User: The target is a trypsin-like serine protease from Actinomycetes.

Target sequence: MASAAYAPGGFASPAAPPSASGGGDTQAASSALLPSVVQIRAGNARGSGFAIDDDGHIMTNHHVVAGAGRVEVQLADGRVIGGAVLGSDPNADIAVVEIPGTAISSAELGVSAGLQIGQPVIAVGSPLGLSSTVTAGIVSATDRPAGLGGPGRTRQPMIQTDASINPGNSGGPLADLDGRVVGVNTAIATVGGAESGNIGIGFAVPIDRAMGIAARIIAGG

Starting binder: GLIRPDGNGRYLVDLVAVVELRDGTVLRIRLPGVSFNPNDPRDMEDVRKSFDFLDAIVDFVRRNQ

Model: All structures and binding effects here are computed, and only experiments could confirm them.

User: Round one makes the binder substitutions A56R and V61E. In the helix, A56 rests against target P157 and V61 against target F203. What happens?

Model: Predicted affinity decreases sharply, so the starting binder remains the working design. No reliable bound structure emerges. Both substitutions put charge at nonpolar contacts, which may be costly, but their effects cannot be separated.

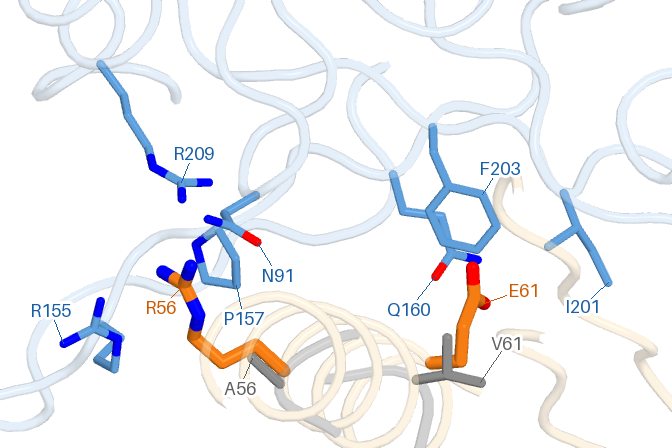
V61E and A56R are overlaid on the earlier pose near target P157 and F203, with old side chains gray, new ones orange and target residues blue. Only one of the repeated predictions is pictured each time, with dashes for its possible hydrogen bonds; the text follows the consensus of the predictions, so the two can differ.

User: What about K49Q with F60V? K49 grazes target N91, while F60 lies against target A141, T142, D143, M158, I159, Q160 and F203.

Model: The pair ranks far lower and has no dependable pose. Valine probably cannot cover the broad patch under the phenyl ring, though K49Q may contribute.

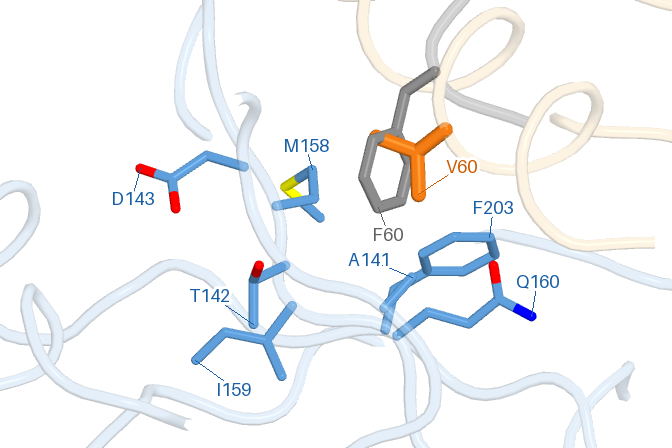
F60V is shown with target A141, D143, M158 and F203.

User: Next come R28L and F53S. R28, in a binder strand, forms a backbone hydrogen bond with target T190, and F53 in the helix touches target N91 and A92.

Model: This is a much poorer predicted binder, and its placement is uncertain. Leucine can in principle keep a backbone bond, so the lost ring at 53 is a plausible cause, but neither change is isolated.

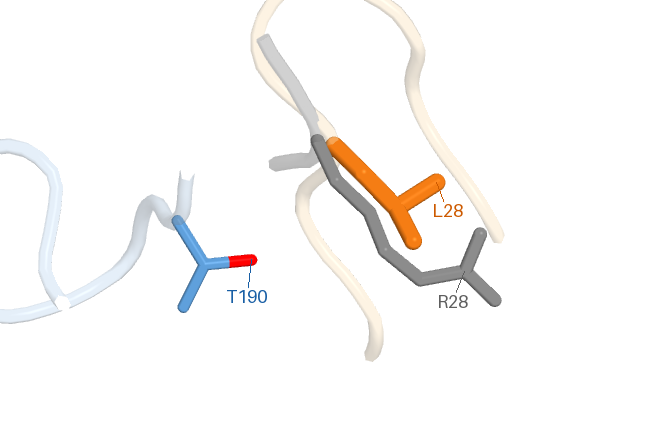
R28L is overlaid on the earlier pose beside target T190.

User: How do L31W and P32L fare? Strand residue L31 contacts target I188, and P32, in the following loop, meets target H62 and H63.

Model: The prediction is essentially unchanged, and neither is kept. W31 reaches target H62, H63 and D93, while L32 has no lasting contact. Binder I29 gains packing with target I188, and binder R30 touches target T190 and forms a salt bridge with target E195. These gains may just offset the lost proline contacts.

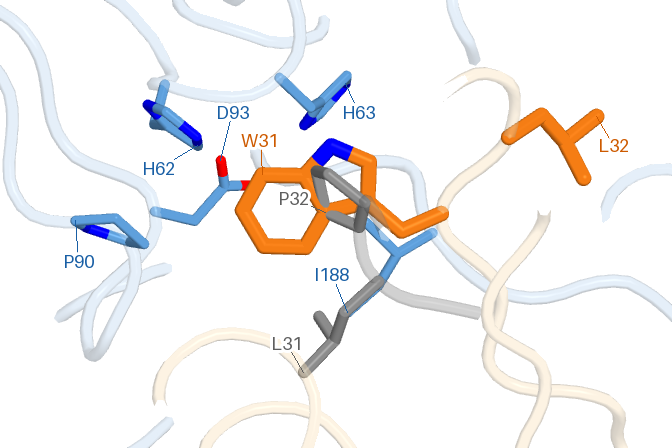
L31W and P32L appear with target H62, H63, D93 and I188.

User: And F53M alone, replacing the ring beside target N91 and A92?

Model: It comes out behind in the prediction. M53 still touches target N91 but trades A92 for R209, and binder F60 loses target I159. A flexible methionine may fill this site less well than a flat, rigid ring.

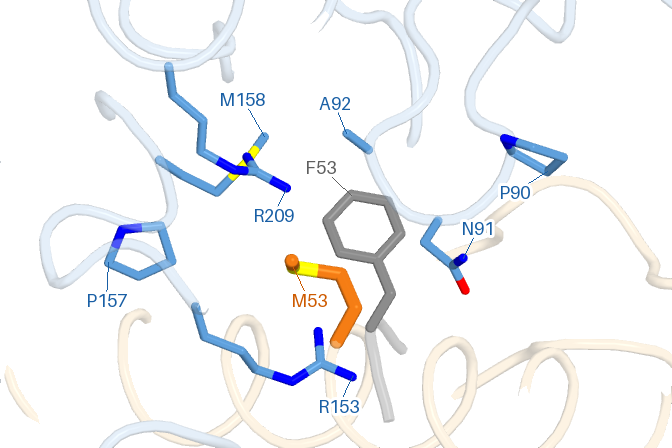
F53M is shown among target N91, A92 and R209.

User: At the helix's end, R63 forms a salt bridge with target D143, and N64 touches target A141. What do R63K and N64F do?

Model: The predicted effect is strongly negative, with no trustworthy complex to inspect. Lysine keeps the charge but may lack arginine's reach and hydrogen-bonding geometry, or phenylalanine may crowd target A141.

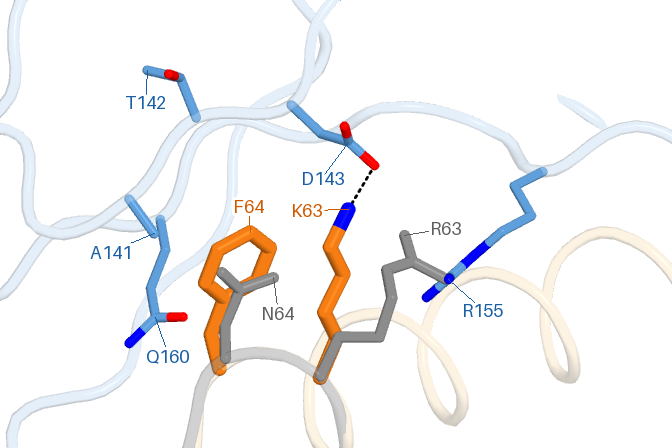
N64F and R63K appear near target A141 and D143.

User: This round combines I29Y and F53Q. I29 only brushes target I188 and A189, while F53 sits against target N91 and A92.

Model: The variant ranks far lower, and its binding mode is unresolved. That fits the other replacements of F53, although a bulky tyrosine in the strand could also interfere.

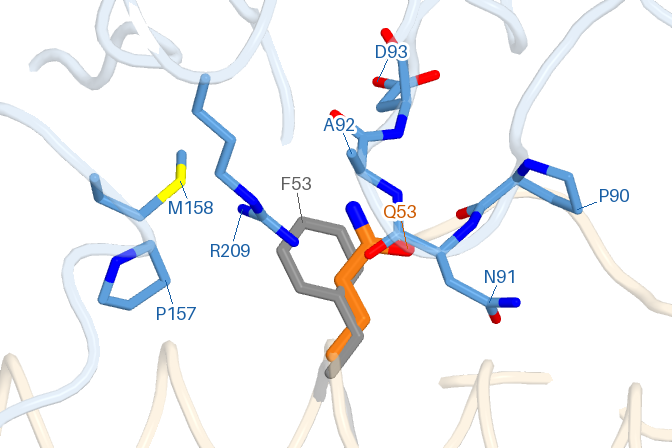
F53Q is overlaid on the earlier pose near target N91, A92 and D93.

User: What about V26P with K49Q? V26 lightly touches target T190, V191 and G192, and K49 skims target N91.

Model: Predicted affinity decreases greatly, and no clear pose forms. Proline lacks a backbone NH and might distort the strand that pairs with the target. K49Q is not tested alone, so its share is unknown.

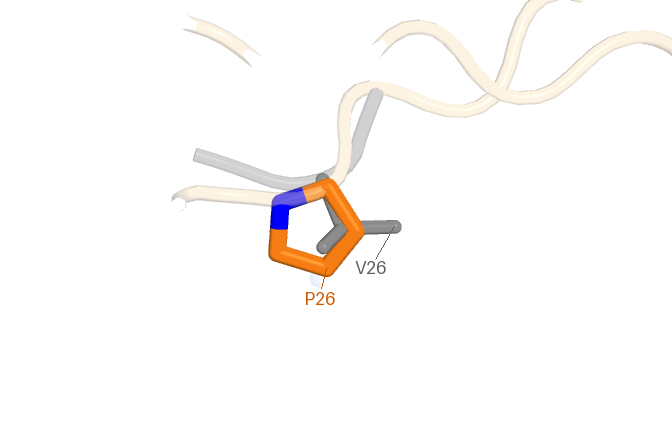
V26P is shown with no target residue close enough to draw.

User: D6I changes a residue in the first strand that has no stable target contact. Does it matter?

Model: It ranks about level and is not carried forward. I6 makes no lasting contact either, which may explain the indifference, although binder I57 loses its contact with target M158.

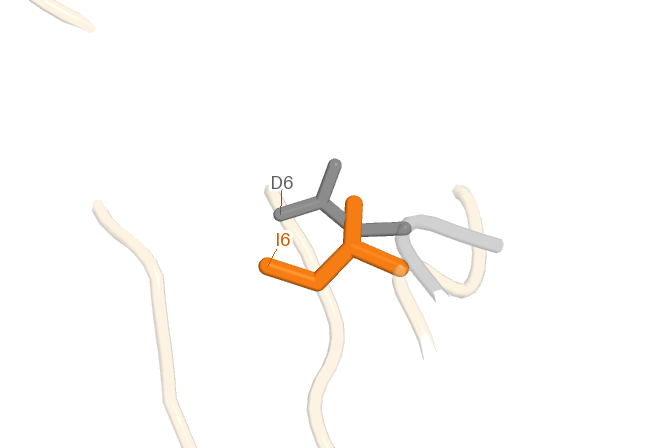
D6I is shown without any target residue in drawing range.

User: What does A56W do by itself, where alanine meets target P157?

Model: It gives a far poorer predicted binder that cannot be placed reliably. Together with the variant containing A56R, this suggests there is little room for a large side chain here.

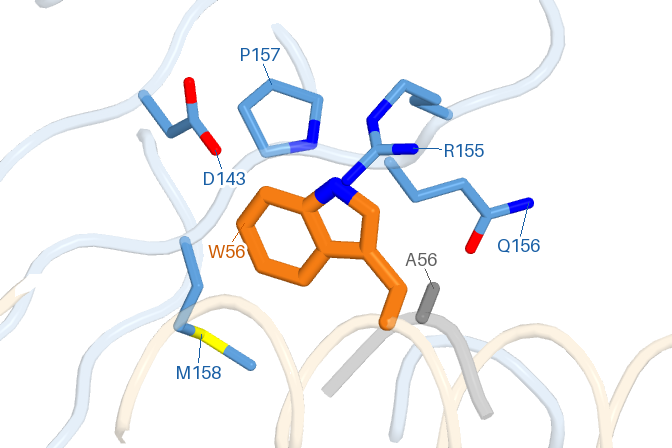
A56W appears with target Q156, P157 and M158.

User: Now L31W is paired with F60T. L31 touches target I188, and F60 covers the patch around target M158 and F203.

Model: The pair falls far behind in the prediction, with no credible pose. L31W is tolerated alongside P32L, so suspicion falls on the small, polar threonine, though this round does not isolate it.

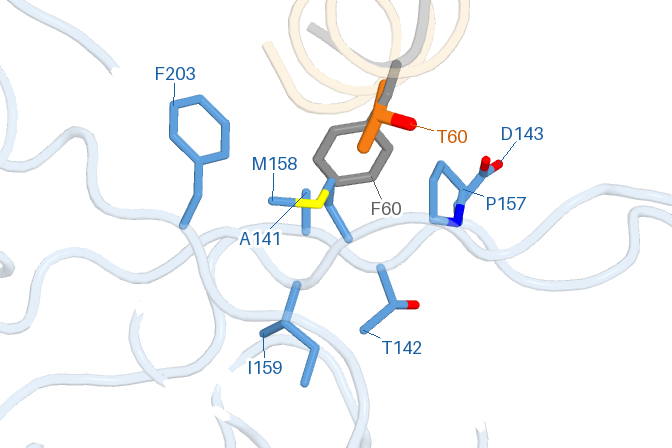
F60T is overlaid on the earlier pose beside target A141, M158 and F203.

User: How about R30M and I57Y? The backbone of R30 hydrogen-bonds to that of target I188, and I57 nestles against target M158 and I188.

Model: The predicted effect is large and negative, leaving the new contacts undefined. Tyrosine may be too big for the space under the helix, and losing the arginine side chain could also matter.

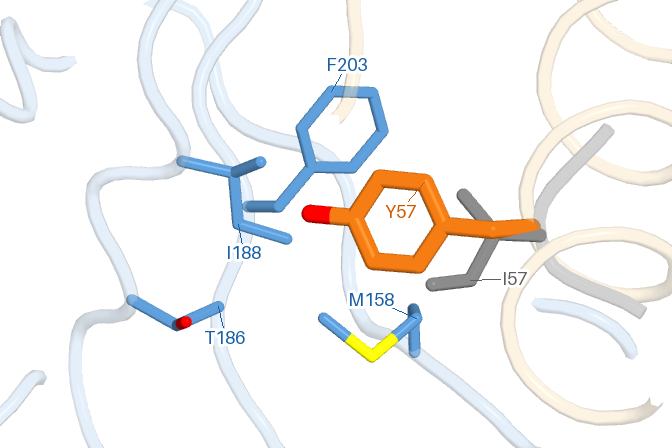
I57Y is shown among target M158, T186, I188 and F203.

User: Next are L31F and A56S, where L31 contacts target I188 and A56 contacts target P157.

Model: Predicted affinity increases greatly, and this becomes the working design. The pose shifts, with F31 against target H63, D93 and A187, and S56 against target Q156. Binder D6 gains a hydrogen bond to target N44, while binder I29 and D46 meet target F203 and H62, respectively. Binder L27 loses target A189, and binder P32 leaves target H62 and H63.

The phenyl ring may suit the surface by the histidine, while serine is probably small enough to keep the helix close. Neither substitution can take the credit alone.

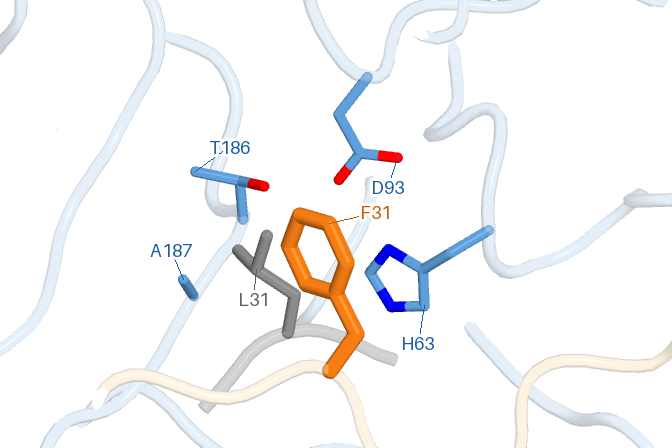
L31F is shown with the old binder overlaid on the new pose, near target H63, D93, T186 and A187.

User: On that background, what does V18P do? V18 is in the third strand and has no persistent target contact.

Model: It ranks higher and joins the working design. P18 also stays off the target, but binder L27 regains target A189, binder I29 now touches it too, and binder P32 returns to target H63. Proline might subtly adjust the binder's sheet, although no direct contact explains the gain.

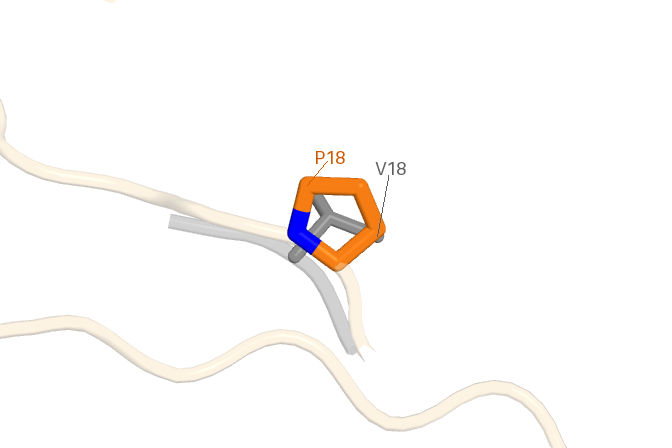
V18P is shown with no target residue near enough to include.

User: And R10E with F60L? R10, in the second strand, grazes target G67. F60 contacts target A141, T142, D143, M158, Q160 and F203.

Model: This is a much poorer predicted binder with no settled pose, so the working design stands. Even a hydrophobic leucine may be unable to replace the ring, though the charge reversal at 10 could contribute.

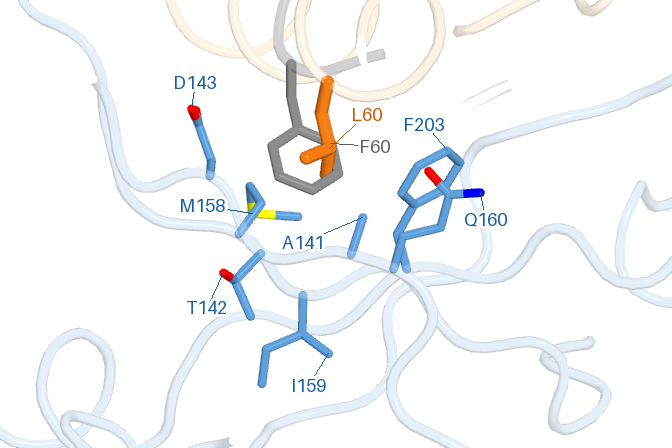
F60L appears with target A141, D143, M158 and F203.

User: Which design is best overall, and what does this target want?

Model: The best carries L31F, A56S and V18P. It ranks far higher than the start, and its interface is predicted with confidence.

Final sequence: GLIRPDGNGRYLVDLVAPVELRDGTVLRIRFPGVSFNPNDPRDMEDVRKSFDFLDSIVDFVRRNQ

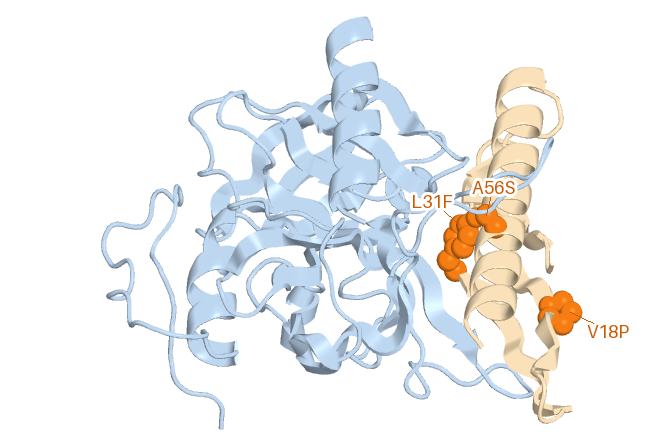
The whole final complex shows the target in pale blue and the binder in pale orange, with side chains that differ from the start as orange spheres.

The predictions favor a strand and a helix binding together. In the strand, binder R28 and R30 pair through their backbones with target T190 and I188, while nonpolar L27 and I29 cover target A189, I201 and F203. Phenylalanine at 31, against target H63 and A187, is favored in combination with a small serine at 56. Proline at 18 appears to help indirectly.

In the helix, the predictions favor phenylalanine at 53, by target N91, A92 and D93, and at 60, across the patch around target A141, M158 and F203. Every variant replacing either ring ranks lower, though only F53M is tested alone. Aliphatic I57 and V61 pack against target F203, and R63 keeps its salt bridge with target D143.

The predictions argue against removing those rings or adding bulk at 56. With less certainty, because the substitutions come in pairs, they also disfavor proline at 26, tyrosine at 57, charge at 61 and changing R63 and N64 together.